Substitutions in a minibinder against an Omp19 domain protein

The surface this minibinder covers combines a loop bearing leucines, a strand and adjoining loop with acidic and aromatic side chains, and a hydrophobic stretch near the N terminus. It belongs to the alkaline proteinase inhibitor/outer membrane lipoprotein Omp19 domain-containing protein.

Target sequence: MIHNGCTYRTIAWLLVTFMMFFGDLAMASSLKLADPSQLAGKWQATLIANGGSPESQASTVCTLVLHANQTLGEGAECLSAWLGEQTTGWFTEPDGLAITGPEGSKVLFFSQHRDGFYQSTLKSGLIITLQR

Starting binder, 92 residues: DSEKELEKIFKSLSPEEKDLAFYQLWKEAKEVLEDDEDLLEEFRDKARKYVMKFEKIKNSEDYDKEIVDILVGLYKLVQYFKRKKLKKKKKQ

In silico complex, binder last:
């Protein structure tokens, strides 16, 4: 039976209204769609691989520039090399940010772990972090 | 009919409550889909249009005209993925 419509609607309504009334700041701190201008700027992109030597560590870091118009600047080619796909743009989601290719398709998703720190785990098991 | 009732509910929310409803719907989808990366990514892909519209209208005159349709669309999408998840679980 599928007569859960009223129940779900009632629960969603109550949760939203009670949280807005008493927990506005708590709700806002959980998820928020960042305005592109807030994330624009220079980021340190780091590729983390097994067997980290000082030379490996030095060769796995790039400066990546995110422009407010949602294009990538400096470092896009470095990120593209790590991924094996072209990267040209980015956009935000409530819980992270996505990197896009020339046709606007998502190439990579970074989850936000904390303010100024994003992480993605590749299918290979390698990790890319964005930090500022 | 049920869509019109949903519109009434979202219309009755304050602007702050409408913003929180958007984030609560997103959170609900993530919680339901967190153990299935493929479904979660499919949700993110299909939800992208609502995220882009929401970003565009947040600080604009169009907020009042557009926000209810965005919330209805995202709600329907979340319910679709909840049902899809349930069907997939039932087959397993």
């Amino acid at each position: 039976m599928i007569h859960n419509g009223c129940t779900y609607r009632t629960i969603a309504w109550l949760l939203v209204t009670f949280m807005m009334f008493f927990g506005d700041l708590a709700m806002a701190s959980s998820l928020k769609l960042a305005d592109p201008s807030q994330l624009a700027g220079k980021w340190q992109a780091t590729l983390i691989a097994n067997g980290g030597s000082p030379e490996s560590q030095a060769s796995t870091v790039c400066t990546l520039v995110l422009h407010a118009n949602q294009t990538l600047g400096e470092g896009a080619e470095c990120l593209s090399a790590w991924l094996g796909e072209q990267t040209t743009g980015w956009f935000t989601e409530p819980d992270g940010l996505a990197i896009t290719g020339p046709e606007g398709s998502k190439v990579l998703f970074f989850s936000q772990h904390r303010d100024g720190f994003y992480q993605s785990t590749l299918k290979s098991g390698l990790i890319i972090t964005l930090q500022r | 009919d049920s869509e019109k009732e949903l519109e009434k509910i979202f219309k009755s929310l304050s602007p702050e409550e409408k913003d929180l409803a958007f984030y609560q719907l997103w959170k609900e989808a993530k919680e339901v889909l967190e153990d299935d990366e493929d479904l979660l990514e499919e949700f993110r892909d299909k939800a992208r249009k609502y995220v882009m519209k929401f970003e565009k209208i947040k600080n604009s005159e169009d907020y009042d005209k557009e926000i209810v349709d965005i919330l209805v669309g995202l709600y329907k999408l979340v319910q679709y993925f909840k049902r899809k998840k349930l069907k997939k679980k039932k087959k397993q």

No affinity has been measured here, and every structure and binding outcome is a computed prediction.

From binder helix 2, Y23 lies against target L31, K32, L33 and P94, while W26 and K30 engage target D95. From helix 3, R44 pairs with target E93 and D95, E41 pairs with target K106, and R48 rests on target F91. Each step makes substitutions in the reference, the best binder so far, which is initially the starting design.

With F10S, Y23F and E55D, the binder is predicted to bind more weakly than the reference. F10 has no steady contact, E55 leans on target P36, and Y23 hydrogen-bonds to the backbone of target L33. Removing the tyrosine hydroxyl is a plausible cost, but the variant cannot be placed reliably, so its contacts are unknown.

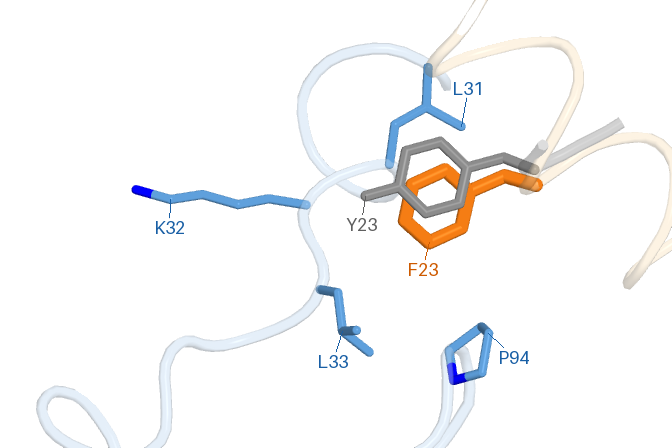
Binder Y23F beside target L31, K32, L33 and P94, with the old side chain gray, the new one orange and target residues blue. In every panel, a dashed line is a polar contact in that particular model; the discussion ignores those that don't recur across predictions.

R44Y and E55N make binding far less likely, by the model, and leave the pose uncertain. Tyrosine cannot reproduce the salt bridges from R44 to target E93 and D95, and the shorter asparagine may fall short of target P36.

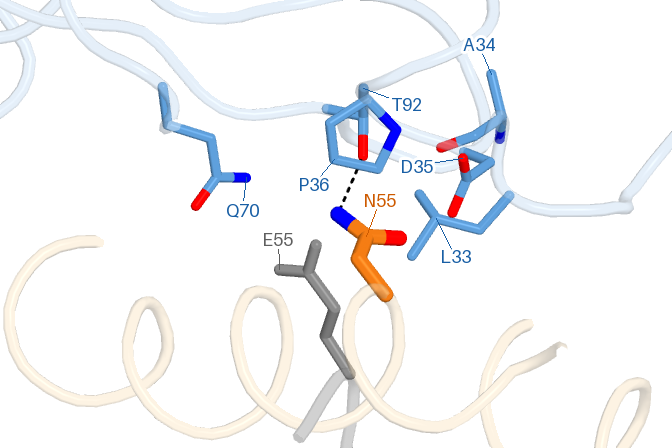
Binder E55N near target L33, A34, P36 and T92.

The E41K and R48N variant is predicted to bind far more weakly. Its placement is unresolved, but K41 would face target K106 with a like charge, and asparagine probably lacks the reach that lets R48 cover target F91 and hydrogen-bond to the backbone of target G104.

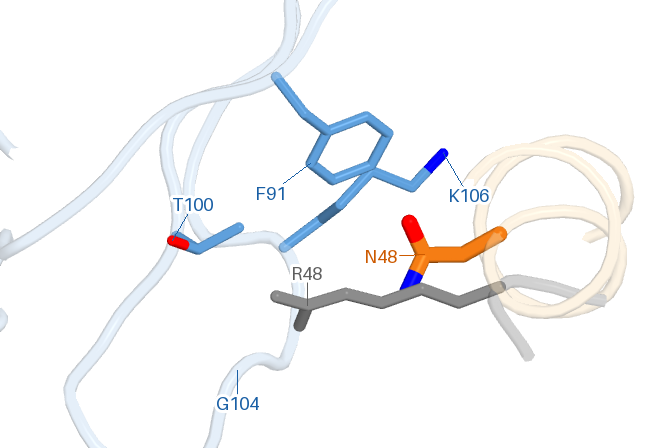
Binder R48N with target F91, T100, G104 and K106.

Combining Y23F, E41I and K58N gives a binder far less likely to bind, by the model, with no dependable pose. K58 only grazes target L33, so the likelier costs are the missing Y23 hydroxyl and the loss of the carboxylate that pairs with target K106.

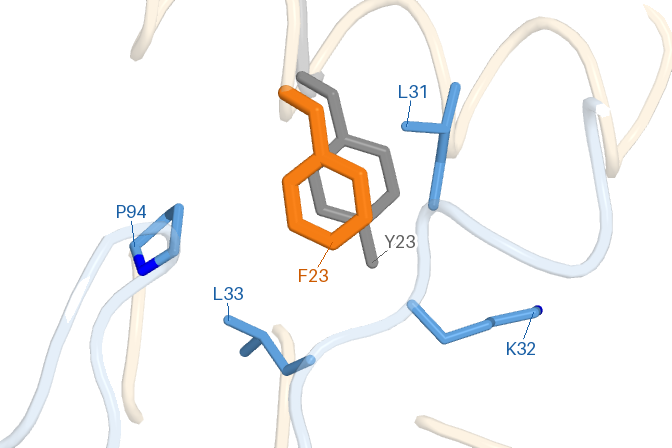
Binder Y23F among target L31, K32, L33 and P94.

For L20M with K30Q, predicted binding is far weaker, and no clear pose emerges. L20 hardly reaches target A28, whereas K30 forms a salt bridge with target D95 that neutral glutamine cannot keep. The step does not establish whether that charge is what matters.

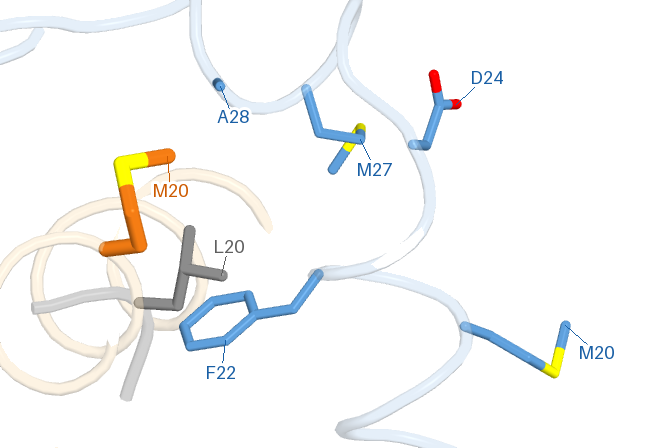
Binder L20M near target M20, D24, M27 and A28.

Q24N and K30R leave the design far less likely to bind, by the model, and without a trustworthy placement. Both are conservative: Q24 has no regular partner, and arginine retains the charge facing target D95. The contacts do not explain a loss this large.

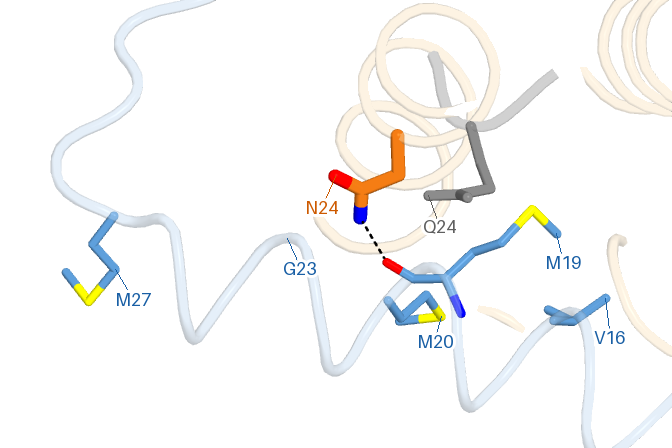
Binder Q24N near target V16, M19, M20 and M27.

With E16I and A21F, the binder is predicted to bind far more weakly. Neither original residue contacts the target steadily, and the new complex is uncertain, so again the contacts offer no explanation.

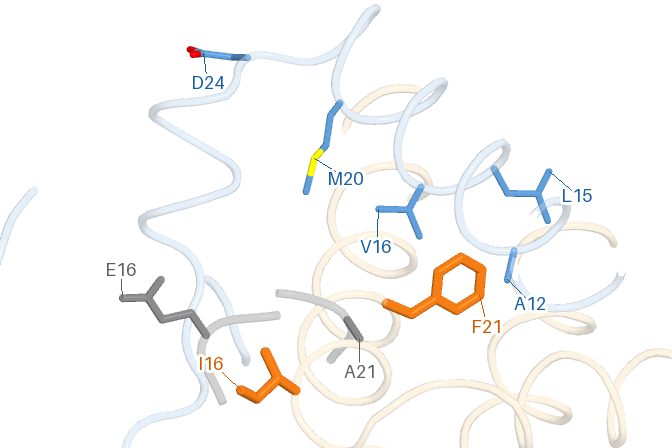
Binder A21F and E16I near target A12, L15, V16, M20 and D24.

E17D, R44K and E55S together weaken predicted binding. In a shifted pose, K44 keeps the salt bridges to target E93 and D95, but loses arginine's packing against target E93 and F109 and sits near the like charge of target K106. S55 only brushes target L33, D35 and P36, D17 loses a faint contact with target T17, and W26 loses its hydrogen bond to target D95. Charge alone may be insufficient at position 44, though the three effects are inseparable.

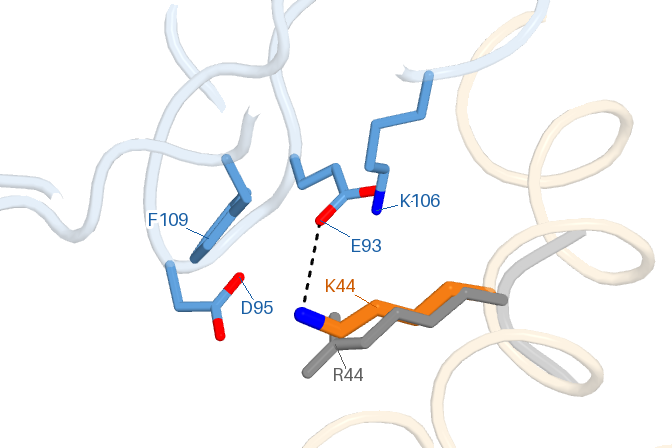
Binder R44K with target E93, D95, K106 and F109.

F10L and Q24R leave predicted binding essentially unchanged. Both positions acquire partners they lacked: L10 meets target F18, while R24 lies against target F21 and pairs with target D24. These added contacts bring no net gain, and the reference stays.

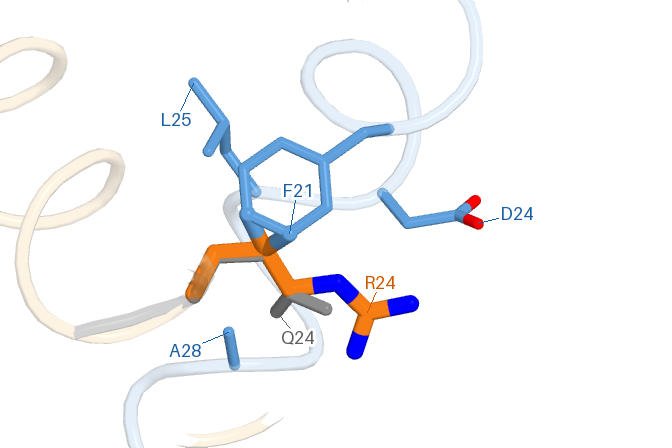
Binder Q24R near target F21, D24, L25 and A28, with the old binder laid onto the new pose.

E41L with R48I is far less likely to bind, by the model, and cannot be positioned with confidence. These aliphatic side chains can supply neither the salt bridge to target K106 nor the hydrogen bond to target G104, suggesting that this patch needs polar partners.

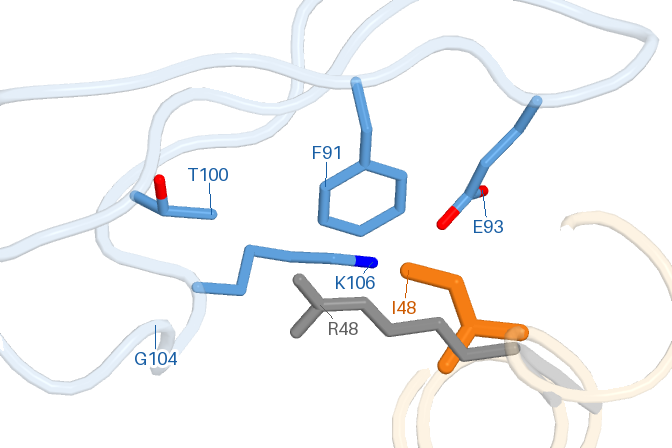
Binder R48I near target F91, G104 and K106, with the variant laid onto the earlier design's pose.

The step carrying K30Y, R44K and K82E is predicted to bind far more weakly, with its pose unsettled. K82 has no lasting target contact, but the other two residues both pair with target D95, so altering them together may undermine the hold on that acidic patch.

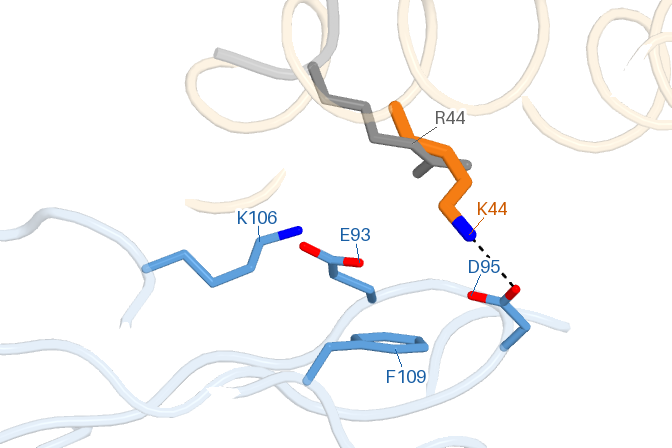
Binder R44K beside target E93, D95, K106 and F109.

Y23H, R44W and D45L make binding far less likely, by the model. There is no reliable complex to inspect, and D45 is only marginally near target K106. Histidine may miss the tyrosine's bond to target L33, and tryptophan brings uncharged bulk to a site between target E93 and D95.

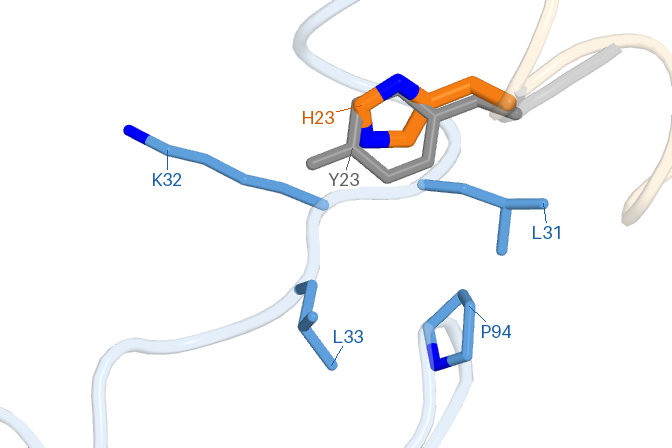
Binder Y23H near target L31, K32, L33 and P94, with the variant laid onto the earlier design's pose.

With L20Y and R44K, predicted binding is far weaker and the placement doubtful. L20 has little contact to lose, and lysine may again forfeit the packing against target F109. Every R44K variant so far fares worse, although none tests it alone.

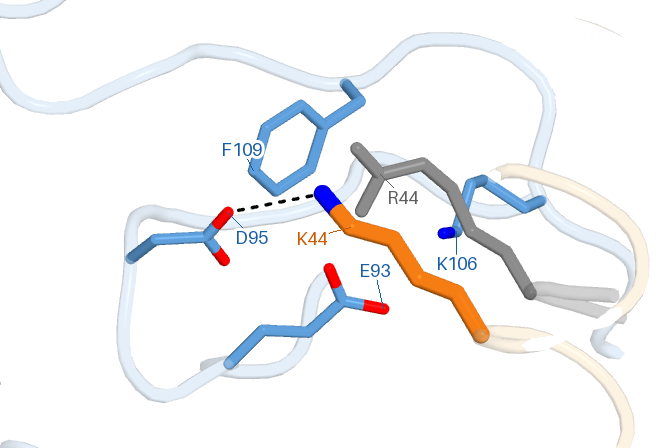
Binder R44K among target E93, D95, K106 and F109.

The E16L and L20F variant is predicted to bind more weakly. The pose shifts, and where L20 skimmed target A28, F20 nestles among target M20, D24, M27 and A28. Binder D45 gains a salt bridge to target K106, while position 16 remains without a steady partner. These gains leave the decline unexplained.

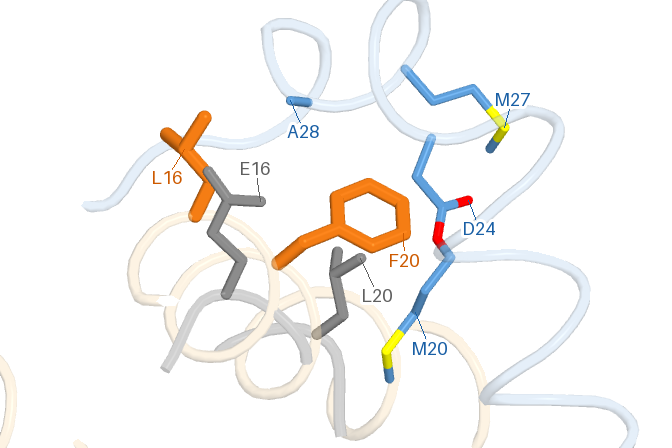
Binder L20F and E16L with target M20, D24, M27 and A28.

L13F, E16D and K27E make the design less likely to bind, by the model. As the binder moves, F13 exchanges a glancing contact with target T17 for packing against target F18 and F22, E27 settles more fully against target L31, and D16 stays unengaged. Again, fuller contact does not account for the result.

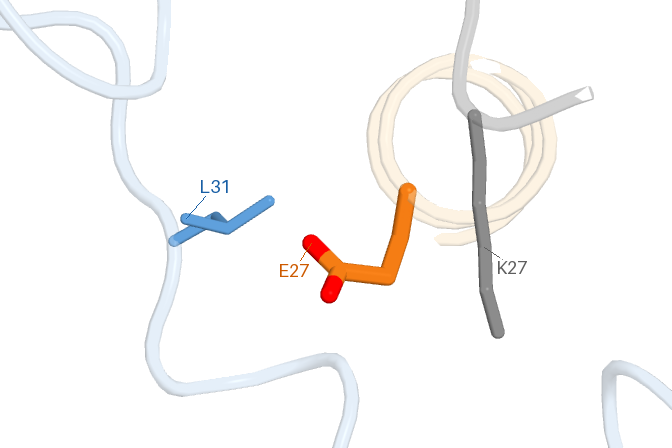
Binder K27E beside target L31.

With E17Q and E55Q, the binder is predicted to bind more tightly, and both substitutions enter the reference. In a shifted pose, Q55 keeps the contact with target P36, adds target L33, and hydrogen-bonds to target T92 and the backbone of target A34. Glutamine has glutamate's length but can also donate hydrogen bonds, and the shorter residues tried here may lack that reach. Q17 merely trades a light touch on target T17 for one on target M19, so Q55 is the likelier contributor, though it is not isolated.

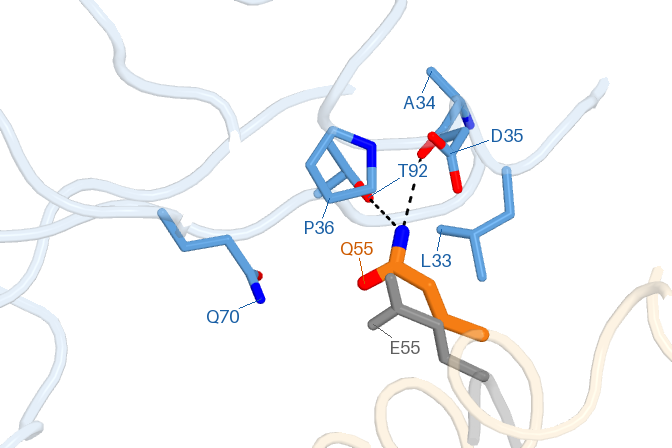
Binder E55Q with target L33, A34, P36 and T92.

R48Q and K58R give far weaker predicted binding than this new reference. R58 preserves the hydrogen bond that K58 now makes to the backbone of target L33. Q48 still rests on target F91 but loses the bond to target G104. Binder E41 also loses its salt bridge to target K106, and R44 its packing against target E93. Arginine at position 48 may therefore help hold this whole patch together.

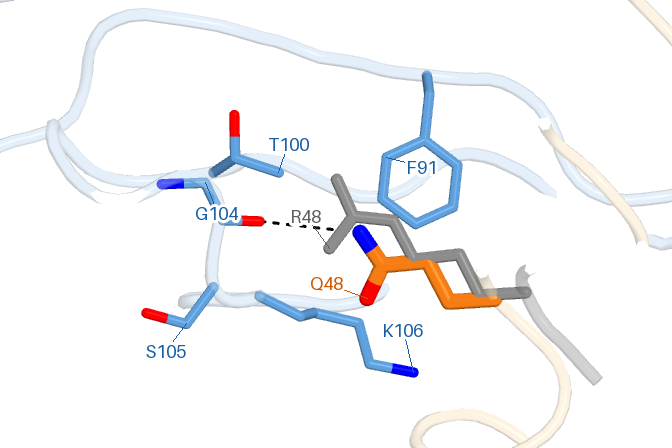
Binder R48Q with target F91, G104, S105 and K106.

L20A, Q24R and K30L produce a binder predicted to bind more tightly, which becomes the reference. The pose shifts: position 24 moves from target F18 to F21, A20 just reaches target L25, and binder I9 gains target L14 as binder S2 leaves target Y8. L30 stays against target D95 without the salt bridge, so that charge pair appears dispensable here. Q24R brought no gain alongside F10L, and no single substitution can take the credit.

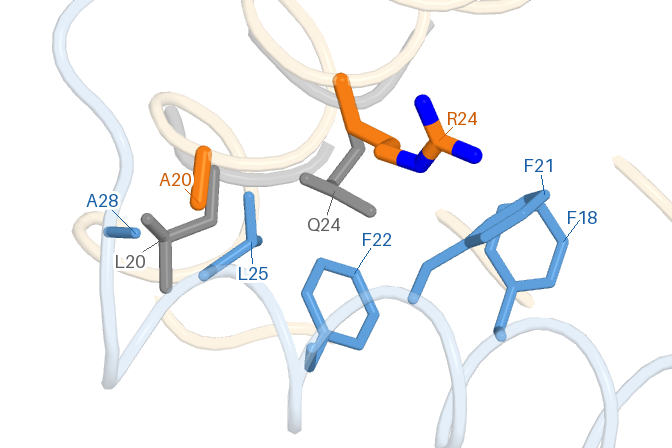
Binder Q24R and L20A near target F18, F21, F22 and L25.

After S2L, I9Y and K76M, predicted binding is about the same, and the reference is retained. Positions 2 and 76 lack steady contacts before and after. Y9 gives up the isoleucine's contacts with target L14 and F18, and binder Q17 loses its contact with target F22, suggesting that this hydrophobic edge contributes only modestly.

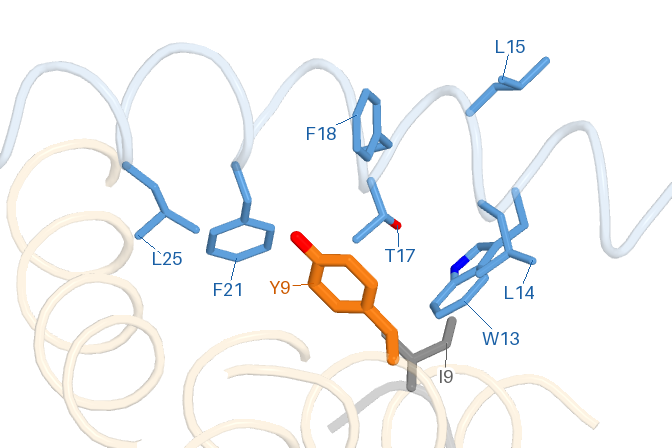
Binder I9Y near target W13, L14, F18 and F21.

The best design carries E17Q, L20A, Q24R, K30L and E55Q. It is predicted to bind far more tightly than the start, with a confidently modelled interface.

Final sequence: DSEKELEKIFKSLSPEQKDAAFYRLWKEALEVLEDDEDLLEEFRDKARKYVMKFQKIKNSEDYDKEIVDILVGLYKLVQYFKRKKLKKKKKQ

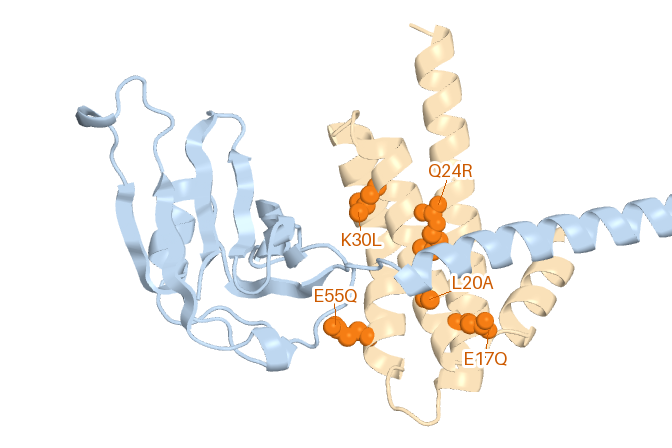
The final complex, with the target pale blue, the binder pale orange and side chains that differ from the start as orange spheres.

The predictions favor a binder that holds both the loop around target L33 and the patch around target E93 and D95. At the loop, they favor side chains that combine packing with backbone hydrogen bonds, namely tyrosine at binder position 23 and glutamine at 55, supported by V51, F54 and K58. At the acidic patch, they favor binder W26 and an arginine at 44 that supplies both charge and packing, flanked by E41 facing target K106 and R48 reaching target F91 and G104. Position 30 can be leucine, at least alongside A20 and R24.

Binder I9, L13, Q17 and R24 cover the target's hydrophobic helical stretch, but variants with added aromatic bulk on this side bring no predicted gain. The substitutions most worth avoiding are those at Y23, E41, R44 and R48: although each was tried only in combination, every variant that replaces one of these residues is predicted to bind more weakly.